# Mutations in a minibinder against CsoS1D

The target was the circularly permuted BMC domain of carboxysome shell protein CsoS1D from Prochlorococcus marinus subsp. pastoris.

Target sequence: ELRTYVFLDSLQPQLAAYMGTVSRGFLPIPGDSCLWMEVSPGMAVHRVTDIALKASNVRLGQMIVERAFGSLALYHKDQSTVLHSGDVVLDAIGSEVRKRTKP

Starting binder: GPSFDNPPPPVPKVKAGPDAAKYRRQMLYARFDGDNINFYSPRGSIVRGVLDLRTGETRIEKIRLAPDATAADAADLRRQVRNALRMFRRMFFQ

Folding the sequences together gives this model.
Amino acid sequence: ELRTYVFLDSLQPQLAAYMGTVSRGFLPIPGDSCLWMEVSPGMAVHRVTDIALKASNVRLGQMIVERAFGSLALYHKDQSTVLHSGDVVLDAIGSEVRKRTKP
Amino acid sequence: GPSFDNPPPPVPKVKAGPDAAKYRRQMLYARFDGDNINFYSPRGSIVRGVLDLRTGETRIEKIRLAPDATAADAADLRRQVRNALRMFRRMFFQ
């Protein structure tokens, strides 16, 4: 289930520097587009991340796995690239929801 | 820098499947302004949130609803912003 979906179109330098201090993946670059997602259950974030990284060459920032929720950050200089990976993930989530709630 | 009253820049139109298009209506556009985060809904509502990076406090400071927003829309938007602020706290405050 999708819990949170946030887009930022151009990363400010101070925020990029701060995100770099907490990122376990690729470093964010000022001007990057950013997409943040949170899904439930928390373990679902691993599948979501795999889908996102295979859909385009977005960079993975922080990925946090907790029991109830999993969260991830995706970066890329091109907005369309970030949004494409996001859309592929959203379509995969919708497909899973339909399987579970099939009439 | 971005402010509560400045509209967000246009988001590029990307071709999306039917599920992605549906979920995109839940997308929040974010602009950071110091400790404040302005969230913009696709329908035009604006929410000013606070994430205090020293304490981890999150709160909603101000809301301006789109003219056609219902009470259910407002409740949904508050929930979405609360979830986003908590997510940012988990990512940034650790």
């Amino acid at each position: 289930e999708l819990r949170t979906y946030v887009f930022l179109d151009s990363l400010q330098p101070q925020l990029a520097a701060y995100m770099g201090t907490v990122s376990r993946g690729f470093l964010p670059i000022p001007g990057d587009s950013c997409l943040w997602m949170e899904v439930s259950p928390g373990m679902a974030v691993h599948r979501v991340t795999d889908i996102a990284l295979k859909a385009s060459n977005v960079r993975l920032g922080q990925m946090i796995v907790e029991r109830a929720f999993g969260s991830l950050a995706l970066y890329h200089k091109d907005q369309s690239t970030v949004l494409h990976s996001g859309d592929v993930v959203l379509d995969a989530i919708g497909s899973e929801v339909r399987k579970r709630t099939k009439p | 820098g971005p402010s509560f009253d400045n509209p967000p820049p246009p988001v590029p139109k990307v071709k999306a499947g039917p599920d992605a298009a549906k979920y995109r209506r839940q997308m929040l556009y974010a602009r950071f302004d110091g400790d404040n985060i302005n969230f913009y809904s696709p329908r035009g509502s604006i929410v000013r949130g606070v994430l205090d990076l020293r304490t981890g406090e999150t709160r909603i400071e101000k809301i301006r609803l789109a003219p056609d927003a219902t009470a259910a829309d407002a409740a949904d938007l508050r929930r979405q912003v609360r979830n986003a602020l908590r997510m940012f706290r988990r990512m940034f405050f650790q």

All structures and changes in binding were computed, and none was checked by experiment.

## Around target Asp91 and Asp9

Trial 1 introduced A20Q at a binder loop alanine that touched target Asp87 and Leu90 and made a backbone hydrogen bond to Asp91. Predicted binding was slightly weaker, and the starting design remained the incumbent. Gln20 hydrogen-bonded to Asp91 but lost the other contacts, suggesting that a small side chain fitted better against this target helix.

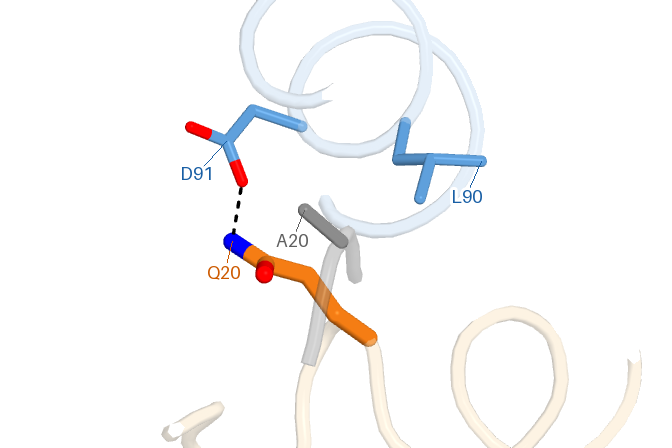
A20Q near target Leu90 and Asp91, with the old binder overlaid on the new pose (old side chain gray, new orange, target residues blue). The close-ups each come from a single predicted structure, whose polar contacts are dashed; only those that persist from model to model count as bonds in the text.

Trial 2 made Y29R in the binder's first strand, where tyrosine rested against target Phe7. Predicted binding improved, and this design became the incumbent. Arg29 kept that contact and added a salt bridge to target Asp9, so charge complementarity probably contributed.

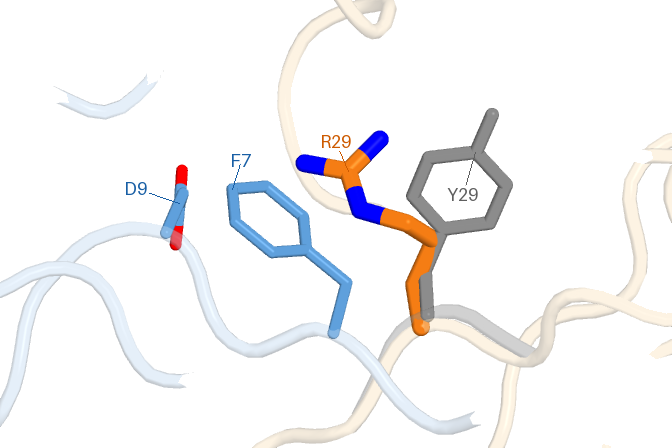
Y29R with target Phe7 and Asp9.

## The binder's second helix and loops

Trial 3 tested M91L in the second helix, where methionine contacted target Trp36, Gln62, Ile64, Ser71 and Leu72. The mutation was predicted to be neutral and was not kept. The shorter leucine lost Ser71 and Leu72, but its remaining hydrophobic packing apparently sufficed.

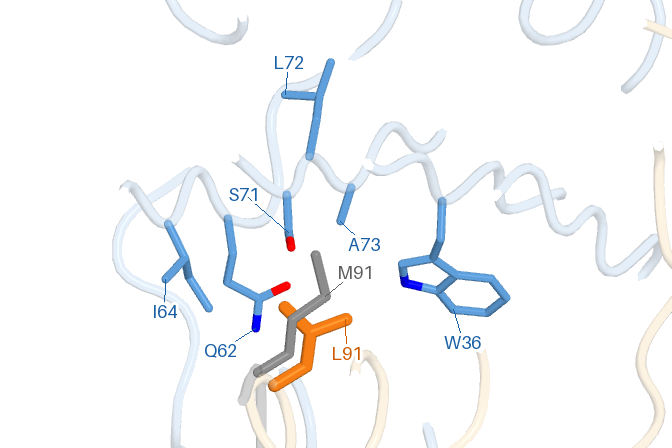
M91L with target Trp36, Gln62, Ile64, Ser71, Leu72 and Ala73.

In trial 4, K15A shortened a loop lysine that had no consistent target partner. Predicted binding was unchanged, and the incumbent stood. Ala15 only grazed target Asp87, consistent with a peripheral position.

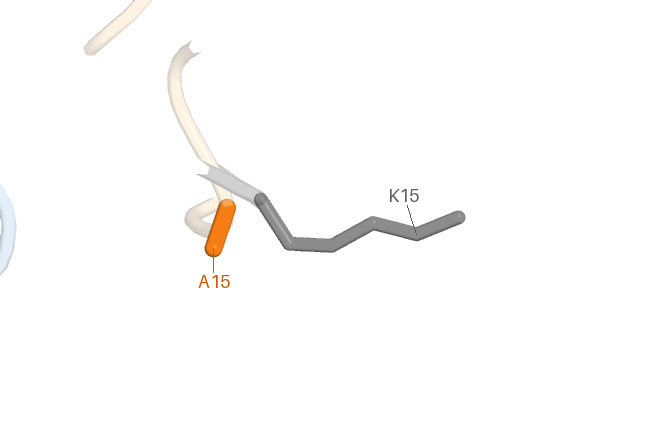
K15A, with no target residue near enough to draw.

Trial 5 placed A84P in the second helix, where alanine lightly brushed target Thr4 and Val6. The predicted effect was neutral, and alanine stayed. Pro84 engaged both residues more fully, but binder Arg29 lost its salt bridge, so gains and losses may have offset each other.

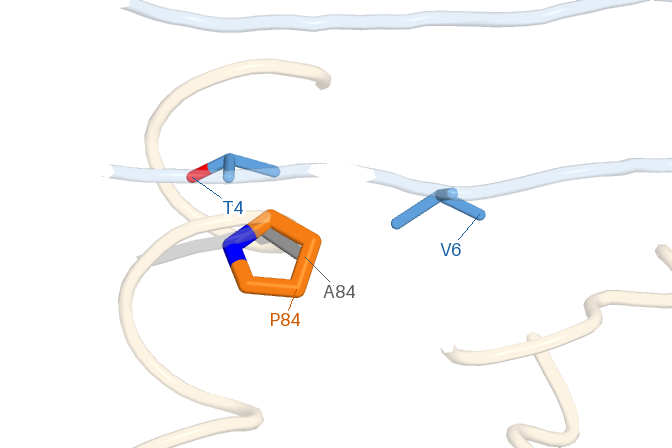
A84P with target Thr4 and Val6.

In trial 6, P12Q replaced a loop proline lying against target Gln79. It was predicted to be deleterious and was discarded. Gln12 still reached Gln79, but binder Val11 lost contact with target Leu83, among other shifts. Proline's rigid ring may have helped position this loop.

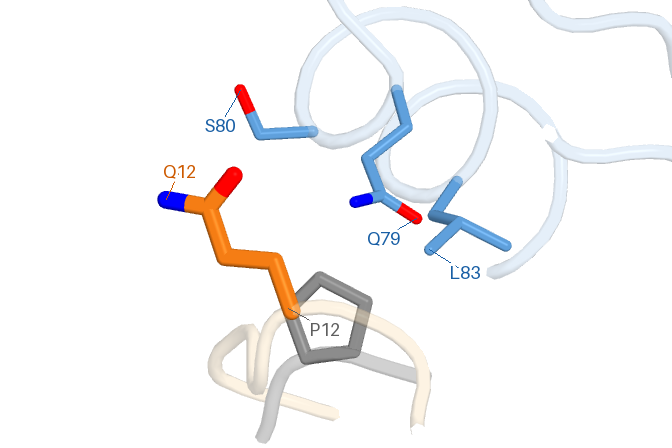
P12Q with target Gln79, Ser80 and Leu83.

Trial 7 applied A84V to the alanine near target Thr4 and Val6. Predicted binding was reduced, leaving the incumbent in place. Val84 contacted both, as proline had, but this time binder Met87 lost target Thr4 and Glu38. The branched side chain may have displaced Met87, a helical turn away.

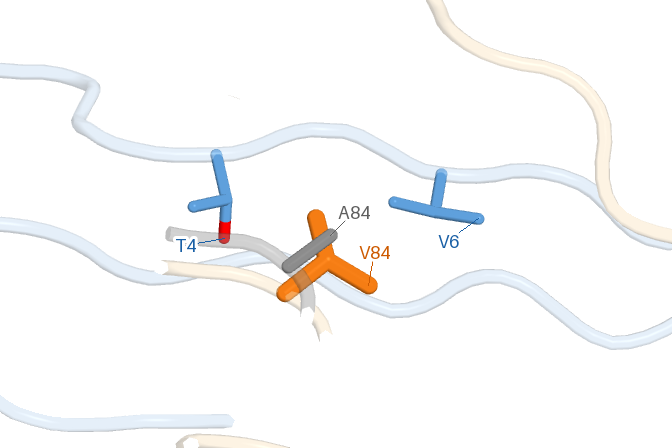
A84V with target Thr4 and Val6.

Trial 8 introduced L53R at a loop leucine touching target Tyr18. Predicted binding was essentially unchanged, and the mutation was dropped. Arginine also met Tyr18, its aliphatic stem perhaps standing in for leucine.

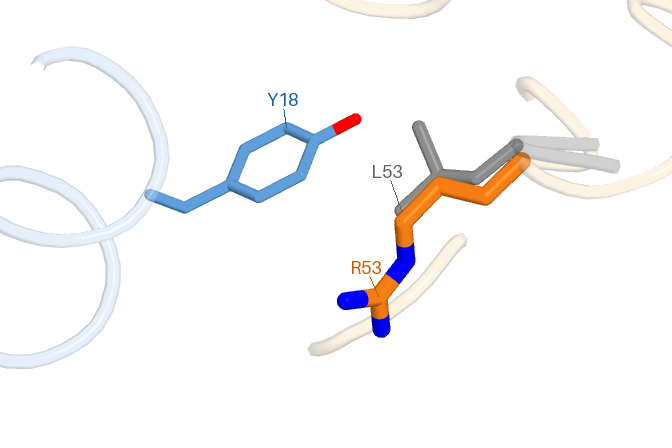
L53R beside target Tyr18.

## Along the target's strands

Trial 9 made M27Q just before the binder's first strand, where methionine lay against target Tyr5 and Phe7. It was predicted to be slightly beneficial and joined Y29R in the incumbent. Gln27 kept Tyr5 and exchanged Phe7 for target Leu90, while binder Asp19 gained contacts with target Asp91 and Ser95. However, binder Arg24 and Arg29 lost their salt bridges, so the contacts did not clearly explain the gain.

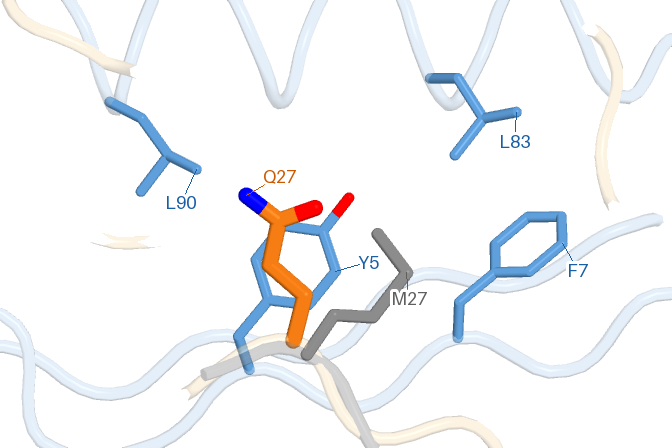
M27Q with target Tyr5, Phe7, Leu83 and Leu90.

In trial 10, F92L altered a second-helix residue touching target Tyr18, Met19 and Trp36. The mutation was predicted to be neutral and was not adopted. Leu92 lost Met19 but preserved the other contacts, including a backbone hydrogen bond to Tyr18, suggesting that an aromatic ring was dispensable.

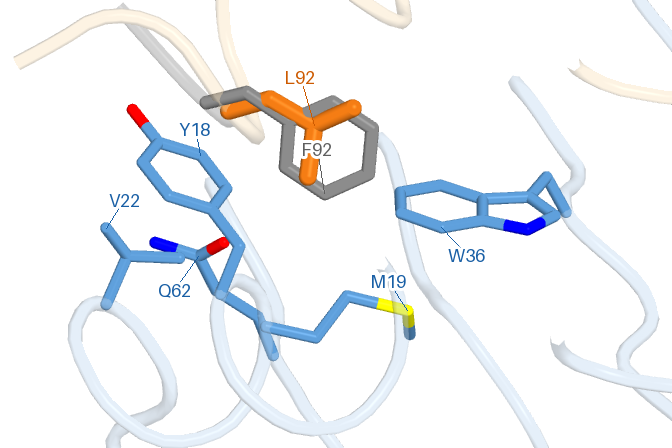
F92L with target Tyr18, Met19, Val22, Trp36 and Gln62.

Trial 11 put A30W in the first strand, where alanine's backbone was hydrogen-bonded to that of target Phe7. Predicted binding was far weaker, and the mutation was rejected. The complex could not be modelled reliably, leaving the new contacts unknown. The bulky indole may have obstructed strand pairing.

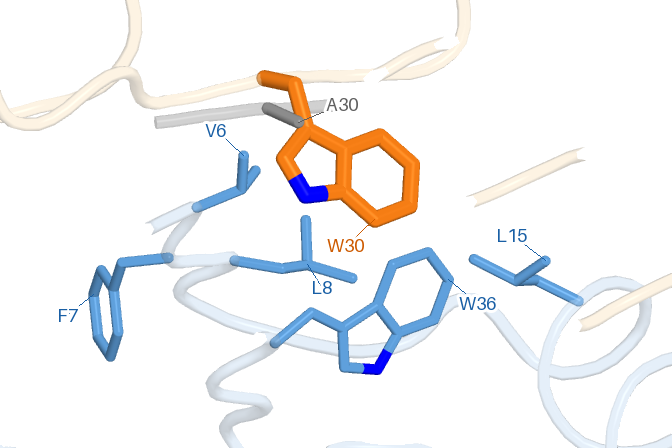
A30W with target Val6, Phe7, Leu8, Leu15 and Trp36.

Trial 12 tested N83K at a second-helix asparagine hydrogen-bonded to target Arg3. It was predicted to be strongly deleterious, so asparagine stayed. Lys83 lost the bond and only skimmed target Arg3 and Thr4, while binder Arg90 also came near Arg3. Replacing a hydrogen-bond acceptor with a positive charge beside an arginine was the likely cost.

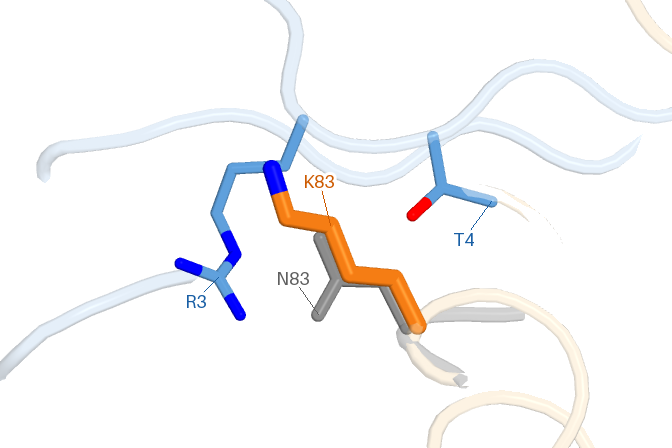
N83K with target Arg3 and Thr4.

## The binder's N-terminal loop and aromatic positions

In trial 13, A16V enlarged a loop alanine in marginal contact with target Asp87. The mutation was expected to help slightly and entered the incumbent. Val16 remained just as marginal, and binder Arg90 approached the like-charged target Arg3. Neither observation explained the gain.

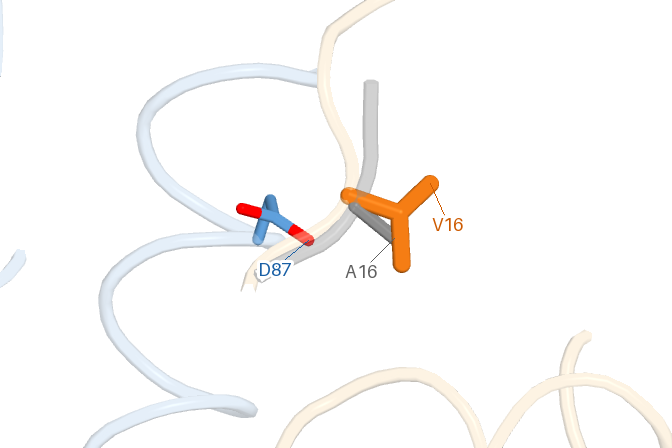
A16V near target Asp87.

Trial 14 made F32W in the first strand, where phenylalanine sat among target Leu8, Leu15 and Trp36. Predicted binding was unchanged, and the incumbent was retained. Binder Trp32 lost target Trp36 but still met both leucines, suggesting that this patch tolerated a larger ring without rewarding it.

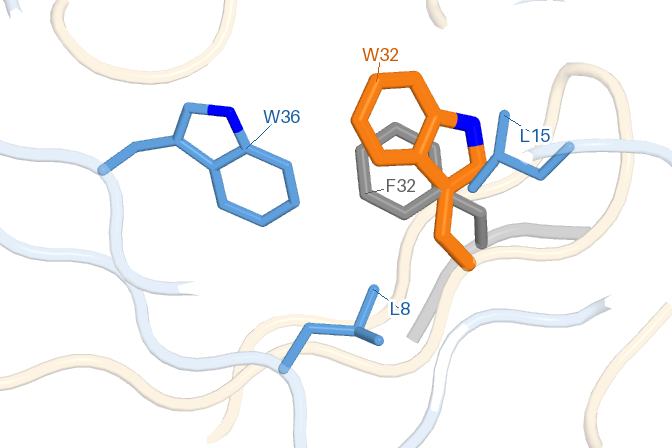
F32W with target Leu8, Leu15 and Trp36.

Trial 15 introduced Y23W in the first helix, where tyrosine nestled against target Leu2, Leu90, Ile93 and Gly94. Predicted binding was greatly reduced, and the mutation was discarded. Trp23 gained target Tyr5 but lost Ile93 and Gly94, while binder Pro12 and Val14 lost contacts along the same target helix. The larger ring probably fitted poorly and shifted the loop.

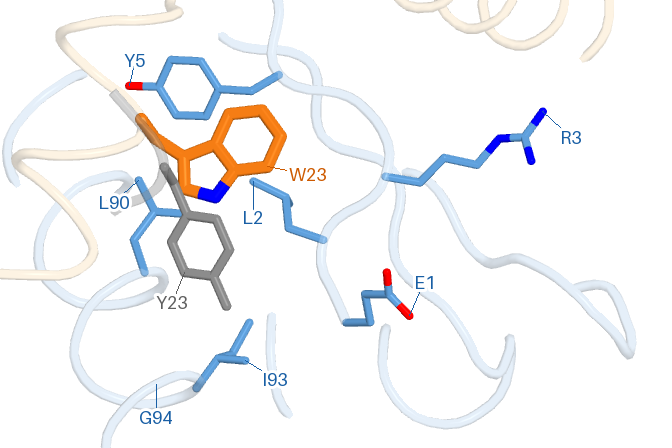
Y23W with nearby target residues, including Leu2, Tyr5, Leu90, Ile93 and Gly94.

## The whole interface

The best design was Y29R+M27Q+A16V. Its interface was modelled confidently, and its predicted binding was far stronger than that of the starting binder.

Final binder: GPSFDNPPPPVPKVKVGPDAAKYRRQQLRARFDGDNINFYSPRGSIVRGVLDLRTGETRIEKIRLAPDATAADAADLRRQVRNALRMFRRMFFQ

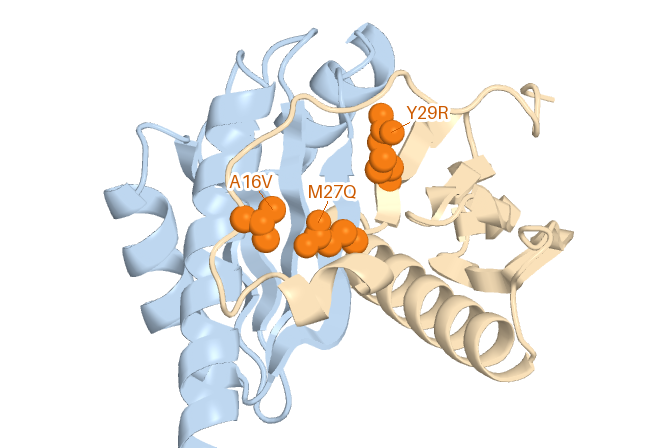
The final complex, with the target pale blue, the binder pale orange and the mutated side chains as orange spheres.

The predictions favored a binder strand paired through Leu28 and Ala30 with the backbone of target Tyr5 and Phe7, flanked by hydrophobic contacts. On one side, binder Val11, Pro12, Val14, Ala20 and Tyr23 lined the target helix bearing Leu83 and Leu90. Proline at 12 and a small residue at 20 were preferred to glutamine, and tyrosine at 23 to tryptophan. On the other side, binder Phe32, Met87, Phe88, Met91 and Phe92 surrounded target Trp36. This patch accepted tryptophan at 32 or leucine at 91 or 92, without predicted gain.

Among polar binder residues, the predictions favored a neutral hydrogen-bond acceptor at 83, facing target Arg3. They also favored arginine at 29, although its salt bridge was absent from the final model. Glutamine at 27 and the nonpolar valine at 16 each carried a slight, unexplained advantage. The substitutions to avoid most were tryptophan at binder positions 23 or 30 and lysine at 83, followed by valine at 84 and glutamine at 12.